An arginine on one of the target's helices is the most distinctive residue of this site: the starting nanobody lays a phenylalanine against it, hydrogen-bonds to its backbone and holds an arginine of its own close by. The target is a bacterial DNA-binding helix-turn-helix protein, possibly just one domain of it.

Target sequence: MMEMRCIYLHIEKYVAKNIISLCEKRDISKYRLSQLSGISQSSLSRIMTQESLPSLITLEKICVALGVTLSQFFREENPVDLTESQKEILKIWDNLSTKEQETVLAMLRGLQK

Starting nanobody (VHH): QVQLQESGGGLVQAGGSLRLSCAASGTINSRDVMGWYRQAPGKERELVAGILSDSFTNYADSVKGRFTISRDNAKNTVYLQMNSLKPEDTAVYYCAVIQFGGSDSSRAKEYWGQGTQVTVSS

Backbone model:
């Protein structure tokens, strides 16, 4: 029998896990996140160990420092309605410059009918 | 590589205003975080304001309501409008860009300007 993660009852755990995951993906230490976000290391430690839930304002500061919006923070990493090609396009898009994004949009609009 | 050039610093009387600008050369994308940090003599550099998008910003408590960060992605430029300046705002102000690579190039890359002096006299 598979061990089930029946979880959705503790928002503190969900928030802490997402912050830790983002820090690991970005190779950002708790100390560096503290410097970039302006949130104390002790507050970050309590949030990341699930001892406290951040306010939305505090979570916003963390999200800005980690380069995600609040909606992205709570969104599933791979929404079920996207194809694999759509996921790849979004990944490429996110790494383009603003001028390159404008060029791509112009091309796409030119293809529309 | 990103190079950053701050401008707009100077001497101003308390209660006055300044607008800092930071032009970035090189490739900047909409996911890059831009921000302003400041360092007063003998103190550690501290966050002033950060911006991911026009609707998604972060401010230090000491400047909230007085300072406004904005960015112009077409010009790769971030601005800091500083109103109601106080002598304790005196510092060197640094522009920063923090780039997050794709999933396979994970380490955050930080780029910093050389700083611009802001001096607020009483």
């Amino acid at each position: 029998m598979m061990e089930m993660r029946c979880i959705y009852l503790h928002i503190e755990k969900y928030v802490a896990k997402n912050i830790i995951s983002l820090c690991e993906k970005r190779d950002i230490s708790k100390y560096r996140l503290s410097q970039l976000s302006g949130i104390s290391q002790s507050s970050l430690s309590r949030i990341m160990t699930q001892e406290s839930l951040p306010s939305l304002i505090t979570l916003e500061k963390i999200c800005v420092a980690l380069g995600v919006t609040l909606s992205q923070f709570f969104r599933e990493e791979n929404p079920v309605d996207l194809t694999e090609s759509q996921k790849e396009i979004l990944k490429i898009w996110d790494n383009l410059s603003t001028k390159e994004q404008e060029t791509v949009l112009a091309m796409l609009r030119g293809l529309q009918k | 590589q990103v190079q950053l050039q701050e401008s707009g610093g100077g001497l101003v009387q308390a209660g006055g205003s300044l607008r800092l600008s930071c032009a970035a050369s090189g490739t900047i994308n909409s996911r890059d975080v831009m921000g302003w940090y400041r360092q007063a003599p003998g103190k550690e550099r501290e966050l002033v304001a950060g911006i991911l998008s026009d609707s998604f910003t972060n401010y230090a408590d000491s400047v909230k309501g007085r300072f406004t960060i904005s960015r112009d992605n077409a010009k790769n430029t971030v601005y800091l409008q500083m109103n109601s300046l106080k002598p304790e705002d005196t510092a060197v102000y640094y522009c920063a860009v923090i780039q997050f690579g794709g999933s396979d190039s994970s380490r955050a890359k930080e780029y910093w300007g050389q700083g611009t002096q802001v001096t607020v006299s009483s």

Numbering runs sequentially along each chain, not by an antibody scheme. All structures here, and all gains, losses and ties, are computed rather than measured.

That arginine is target Arg26, and the binder's CDR3 covers it and its neighbours. CDR2 lies over the target around Val64 and Gly67, CDR1 reaches the stretch from Asp94 to Thr98, and the framework meets target Leu36, Ser37 and Lys61. Each variant is built on the current lead, initially the starting nanobody.

The first substitution is Ala108Glu in CDR3. The alanine rests against target Ile28 and makes the backbone hydrogen bond to Arg26. Basically, Ala108Glu pushes predicted binding sharply downward. No reliable pose emerges, but a long, charged side chain plausibly fits badly where a methyl group meets an isoleucine.

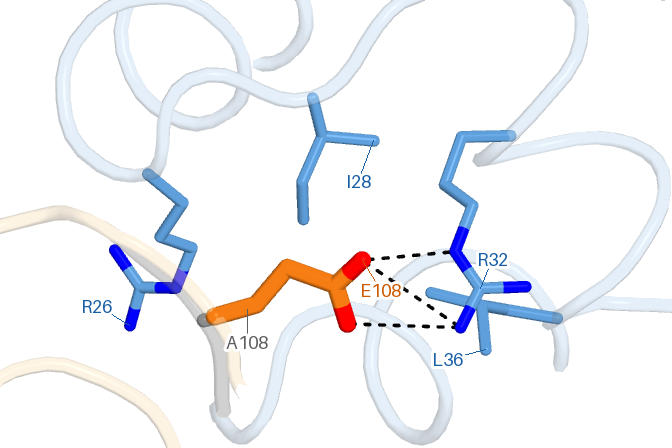
Ala108Glu beside target Arg26, Ile28, Arg32 and Leu36, with the old side chain gray, the new one orange and target residues blue. Throughout, dashed lines are the polar contacts of just the one model drawn; only those that persist from model to model count as bonds in the text.

Next, Val33Tyr in CDR1 comes with Asn58Gln in CDR2. The valine grazes target Val64 and Gly67, while the asparagine hydrogen-bonds to the backbone of target Ser37 and lies against Lys61 and Val64. When the pair is introduced, the modelled complex is much weaker. The binder cannot be placed with confidence. Both side chains grow, so either could be crowding the surface around target Val64.

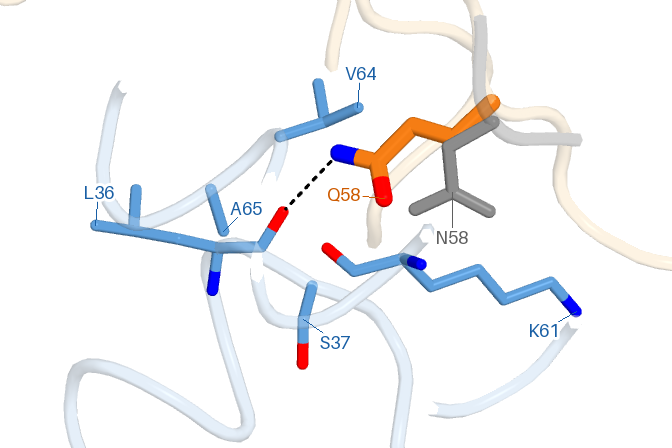
Asn58Gln with target Leu36, Ser37, Lys61, Val64 and Ala65.

Gly50Asp and Phe56Ile both fall in CDR2. The glycine just reaches target Val64, and the phenylalanine covers target Glu60, Cys63, Val64, Thr69 and Leu70. Against the current lead, this variant loses heavily on predicted affinity. There is no dependable structure to inspect. A carboxylate beside a valine may be costly to bury, although the two effects cannot be separated.

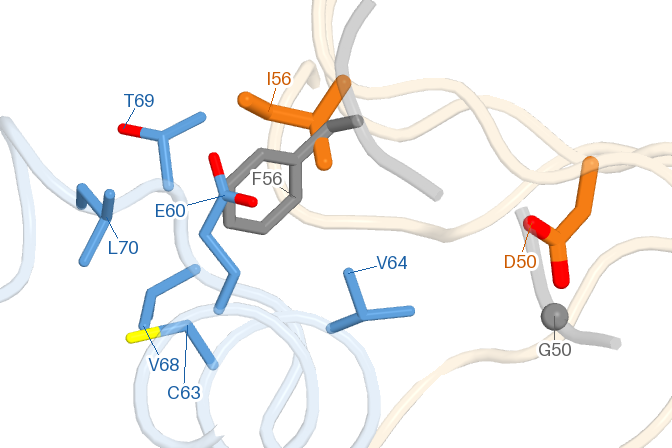
Phe56Ile and Gly50Asp near target Glu60, Cys63, Val64, Thr69 and Leu70.

Val33Ile in CDR1 is paired with Ser106Asn in CDR3, changing the valine that skims target Val64 and Gly67 and a serine that leans on target Lys25. Bottom line on the pair: far poorer computed binding. The pose is uncertain, so contacts cannot explain why such mild substitutions cost so much.

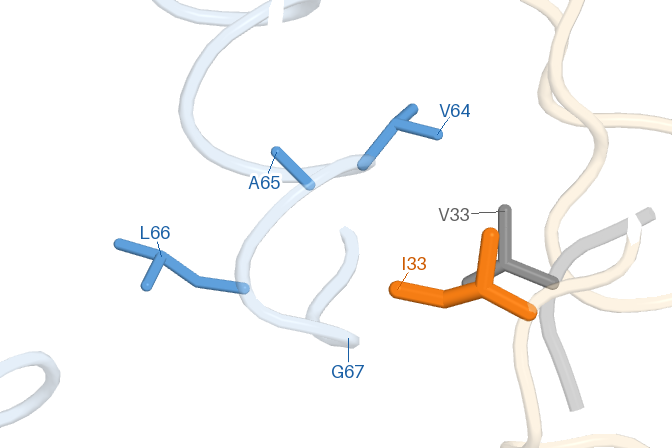
Val33Ile alongside target Val64, Ala65, Leu66 and Gly67.

Thr27Pro replaces a CDR1 threonine that sits against target Ser97. The predicted outcome is no real change in binding, and the threonine stays. Proline only brushes Ser97, and binder Asn73 leaves target Thr98, while binder Gly102 gains a backbone hydrogen bond to target Asn95. These small changes may cancel.

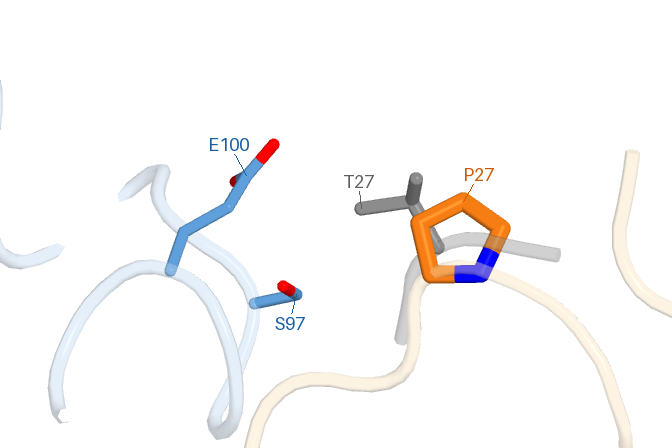
Thr27Pro with target Ser97 and Glu100.

Phe100Tyr adds a hydroxyl to the CDR3 ring that lies on target Arg26, Leu66 and Gly67. Predicted affinity class for Phe100Tyr: improved, making this the current lead. Tyrosine keeps those contacts, adds target Ile28 and Ala65, and hydrogen-bonds to the Ala65 backbone. Carbonyls near the end of a helix often lack a partner within it, which probably makes this a good place for a ring with a donor at its tip.

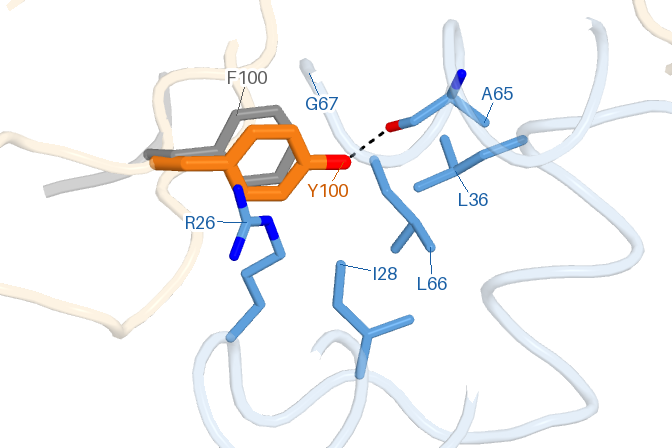
Phe100Tyr among target Arg26, Ile28, Ala65, Leu66 and Gly67.

Asn58Asp changes the CDR2 asparagine that, in this lead, rests on target Lys61 and Val64. Basically, Asn58Asp drives expected binding steeply downward. No trustworthy pose results. The nearby lysine might seem to invite an acid, but aspartate gives up the amide's hydrogen-bond donor and is harder to strip of water, and either could matter here.

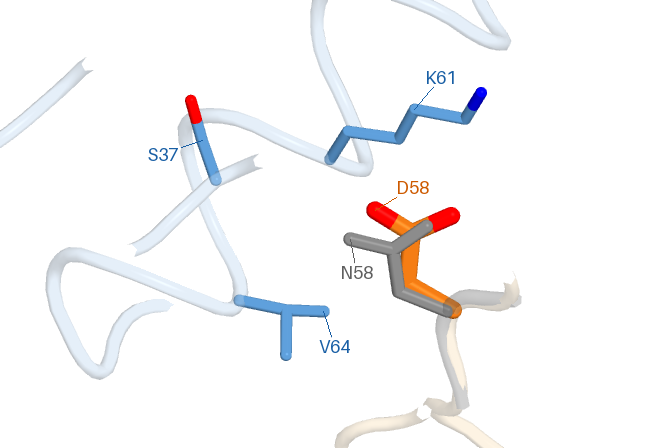
Asn58Asp, laid onto the earlier design's pose, with target Ser37, Lys61 and Val64.

Asn29Arg and Arg31Tyr arrive together in CDR1. In the current lead the asparagine touches target Ser97, and the arginine holds target Asp94 through a salt bridge and a hydrogen bond to its backbone. When both are introduced, the complex is predicted to be about as tight as before, and neither is kept. Neither new residue finds a lasting partner, which suggests that the Asp94 salt bridge is worth little overall.

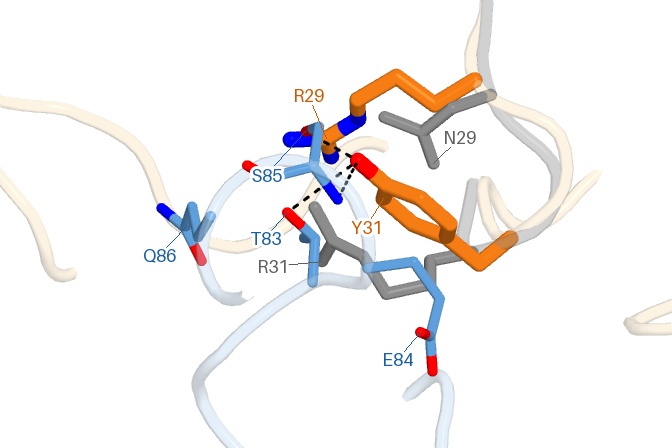
Arg31Tyr and Asn29Arg, with the old binder laid onto the new pose and target Thr83, Glu84, Ser85 and Gln86 drawn.

Asn58Trp puts an indole where the CDR2 asparagine meets target Lys61 and Val64. Against the current lead, the Asn58Trp variant loses badly on computed affinity. It has no well-defined pose either. Since aspartate also fares poorly, as does the pair containing glutamine, the position seems to need a compact, neutral, polar side chain.

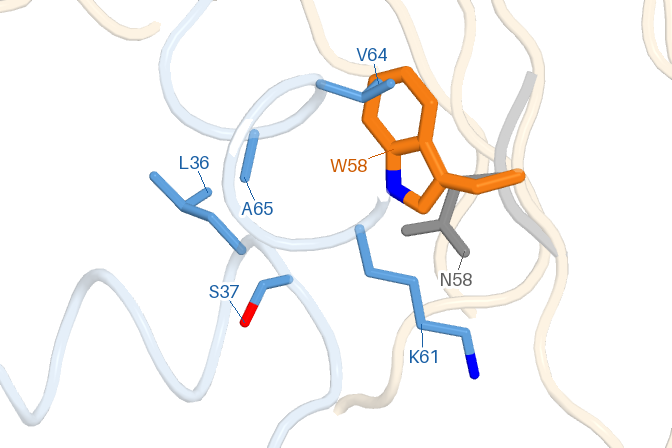
Asn58Trp, laid onto the earlier design's pose, near target Leu36, Ser37, Lys61 and Val64.

Leu52Ile in CDR2 accompanies Ser103Tyr in CDR3. The leucine lies across target Gly67, Val68 and Thr69, and the serine has only a glancing contact with target Lys91. Bottom line on these two: poorer predicted binding. Isoleucine trades Thr69 for target Val64, and the tyrosine makes no consistent contact. The altered fit on the target loop may be responsible, but this variant alone cannot show that.

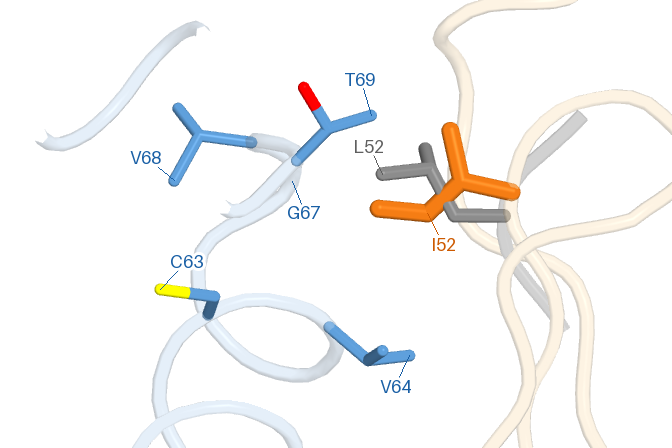
Leu52Ile with target Cys63, Val64, Gly67, Val68 and Thr69.

Thr27Val and Arg31Thr replace the CDR1 residues that meet target Ser97 and Asp94, respectively. The computed outcome is essentially unchanged binding, so the lead stands. Neither replacement engages the target steadily. Binder Ile28 also loses its backbone hydrogen bond with target Thr98, and binder Asn29 and Asn73 come away from Ser97 and Thr98. This edge of the interface apparently contributes little in its present form.

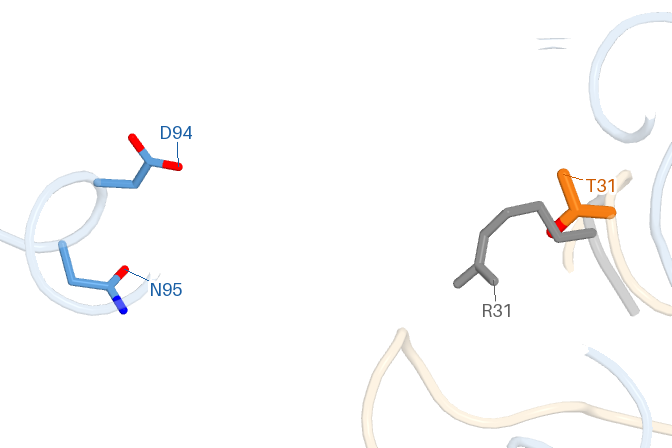
Arg31Thr near target Asp94 and Asn95.

Asn29Tyr in CDR1 is combined with Ser106Glu in CDR3. The asparagine contacts target Ser97, while the serine now only skims target Lys25 and Arg26. Modelled affinity class for the combination: improved, and both substitutions join the current lead. The tyrosine spreads over target Asn95, Leu96 and Ser97, and the glutamate forms a salt bridge with Arg26, although binder Arg31 now sits near that same positive charge. Broader packing and charge pairing are both plausible contributors.

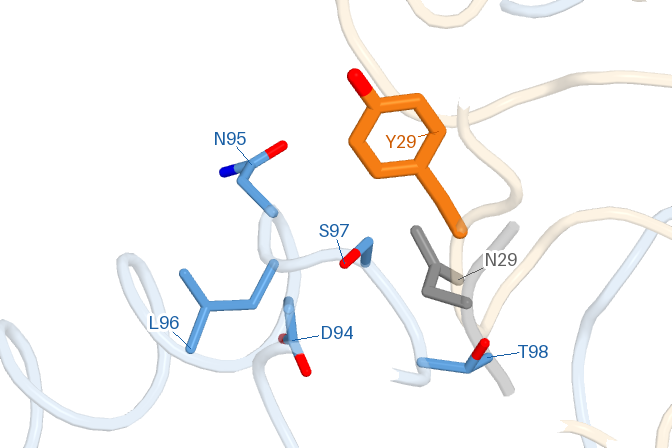
Asn29Tyr along the target stretch from Asp94 to Thr98.

Ala108Gly and Glu110Asp each remove a carbon from CDR3. The alanine contacts target Ile28 and the Arg26 backbone, and the glutamate pairs with target Arg32. Basically, the two send predicted binding far downward. Aspartate keeps the Arg32 salt bridge, but glycine loses both of alanine's contacts and merely grazes Arg32. The salt bridges from binder Glu106 to target Arg26 and from binder Arg107 to target Asp27 also vanish. A more flexible loop is a likely explanation, though the shorter acid could also pull it out of place.

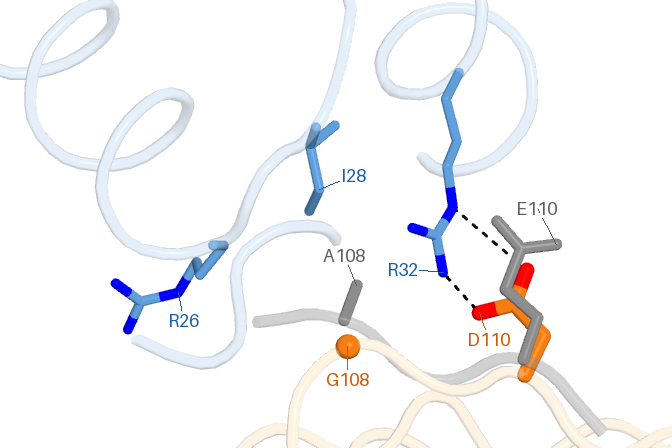
Ala108Gly and Glu110Asp with target Arg26, Ile28 and Arg32.

Tyr29Ser removes the CDR1 ring lying over target Asn95, Leu96 and Ser97. When it is introduced, the modelled complex is weaker. Serine makes only faint contact with target Asp94 and Leu96. This single substitution suggests that the ring contributes something a small hydroxyl side chain cannot, while leaving the share of binder Glu106 in the earlier gain unknown.

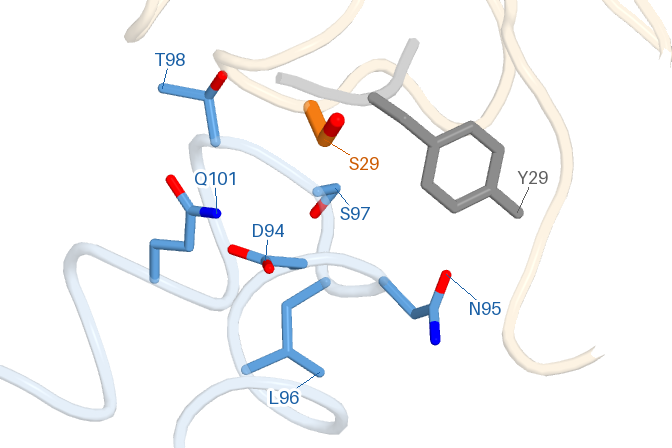
Tyr29Ser with target Asp94, Asn95, Leu96, Ser97 and Thr98.

Leu52Ile now appears alone, in a lead whose CDR2 leucine rests on target Gly67 and Val68. Against the current lead, it loses by a wide margin on predicted affinity. Isoleucine touches target Val64 and Gly67 but gives up Val68. In both Leu52Ile variants the contacts move away from the target loop, so branching next to the backbone probably gives the wrong shape, despite equal size and similar hydrophobicity.

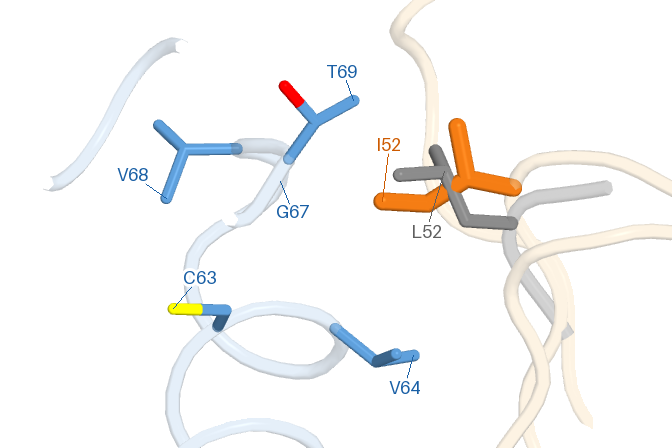
Leu52Ile beside target Val64, Gly67, Val68 and Thr69.

Phe56Leu in CDR2 comes with the reversion Tyr100Phe in CDR3. The phenylalanine covers target Glu60, Cys63, Val64, Thr69 and Leu70, and the tyrosine lies by target Arg26, bonded to the Ala65 backbone. Bottom line on this variant: poorer expected binding. Leucine retains only Val64 and Thr69, the ring at 100 loses Ala65, and binder Tyr29 slips off target Ser97. The missing hydroxyl fits the earlier Phe100Tyr result, so the leucine need not be at fault.

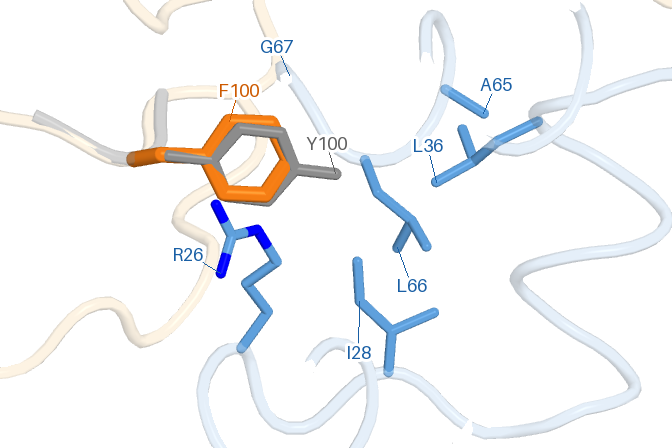
Tyr100Phe among target Arg26, Ile28, Ala65, Leu66 and Gly67.

Phe56Ser swaps that same CDR2 ring, with its contacts from target Glu60 to Leu70, for a small polar side chain. The predicted outcome is a gain in binding, and this becomes the current lead. Serine hardly reaches target Val64 and Thr69, but binder Leu52 now settles onto both, and binder Ser103 gains a backbone hydrogen bond to target Asn95. Removing the ring may let the rest of the binder seat better. A residue with many contacts is not necessarily helping.

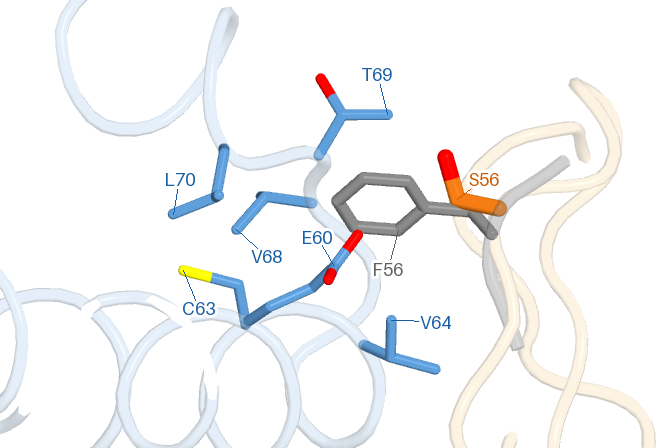
Phe56Ser with target Glu60, Cys63, Val64, Thr69 and Leu70.

Asp54Tyr changes a CDR2 aspartate in marginal contact with target Thr69. Computed affinity class for Asp54Tyr: about unaltered, so the aspartate stays. The tyrosine finds no stable partner and presumably faces solvent. Binder Leu52 loses its contact with target Val64, binder Ser103 its backbone bond to Asn95, and binder Glu106 its packing against Arg26, with no evident net cost.

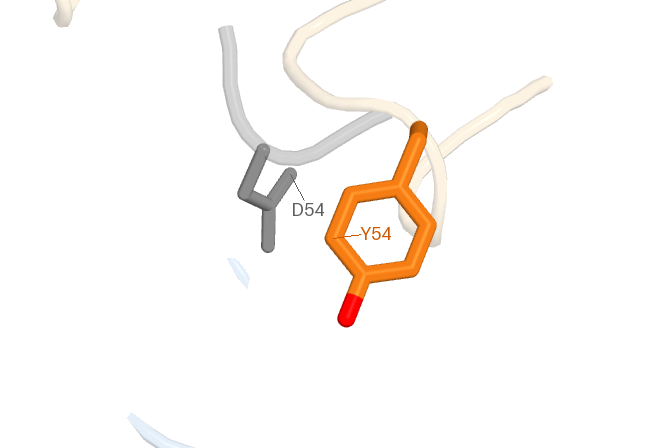
Asp54Tyr, with the old binder laid onto the new pose and no target residue close enough to draw.

Asp104Ser and Arg107Lys both lie in CDR3. The aspartate's backbone hydrogen-bonds to target Asn95, and the arginine lies against target Asp27 in a salt bridge. Basically, the pair pushes modelled binding strongly downward. The pose shifts, leaving serine just within reach of target Glu24 and Lys25, and lysine scarcely touching Asp27. Binder Tyr29 moves from target Leu96 to Thr98 and Glu102, and binder Ser103 loses its backbone bond to Asn95. Lysine may be unable to reproduce arginine's forked grip on a carboxylate, or the aspartate may help shape the loop.

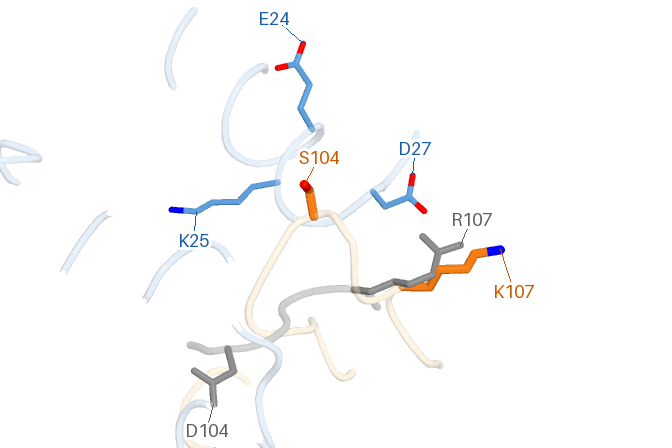
Arg107Lys and Asp104Ser, with the old binder laid onto the new pose, near target Glu24, Lys25 and Asp27.

The best design overall carries Asn29Tyr, Phe56Ser, Phe100Tyr and Ser106Glu. It is predicted to bind far better than the starting nanobody, with moderate confidence in the modelled interface.

Final sequence: QVQLQESGGGLVQAGGSLRLSCAASGTIYSRDVMGWYRQAPGKERELVAGILSDSSTNYADSVKGRFTISRDNAKNTVYLQMNSLKPEDTAVYYCAVIQYGGSDSERAKEYWGQGTQVTVSS

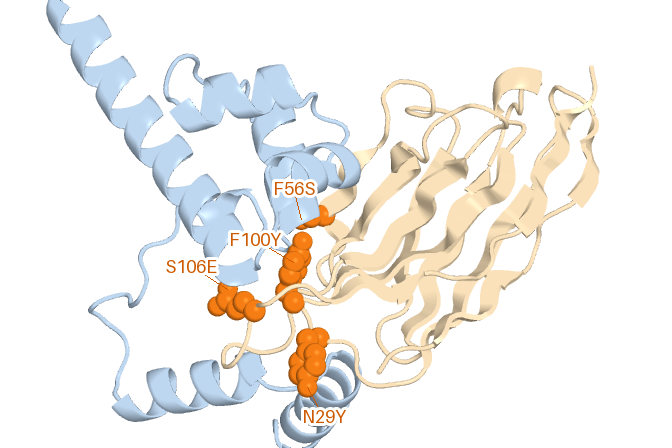
The whole final complex, with the target pale blue, the binder pale orange and side chains that differ from the start as orange spheres.

The predictions favor a binder whose CDR3 fits closely around target Arg26. That means tyrosine at 100, packing there and hydrogen-bonding to the target's Ala65 backbone, and alanine at 108 against target Ile28. Complementary charges surround them: binder Glu106 with target Arg26, binder Arg107 with target Asp27, and binder Glu110 with target Arg32, although none of these is tested alone.

On the target surface around Val64, they favor a binder with leucine at 52, a small serine at 56 and a neutral asparagine at 58. In CDR1, tyrosine at 29 is preferred over serine for covering target Asn95 to Ser97, while binder positions 27 and 31, like 54 in CDR2, tolerate the substitutions tried. Framework Tyr37, Leu47 and Asp61 also meet the target, but are never varied.

The predictions argue against acid or bulk at binder position 58, glutamate at 108 and isoleucine at 52. On the weaker evidence of paired substitutions, they also discourage enlarging binder Val33, putting an acid at 50, and trimming or swapping the CDR3 residues at 104, 107, 108 and 110, even when the replacement looks conservative.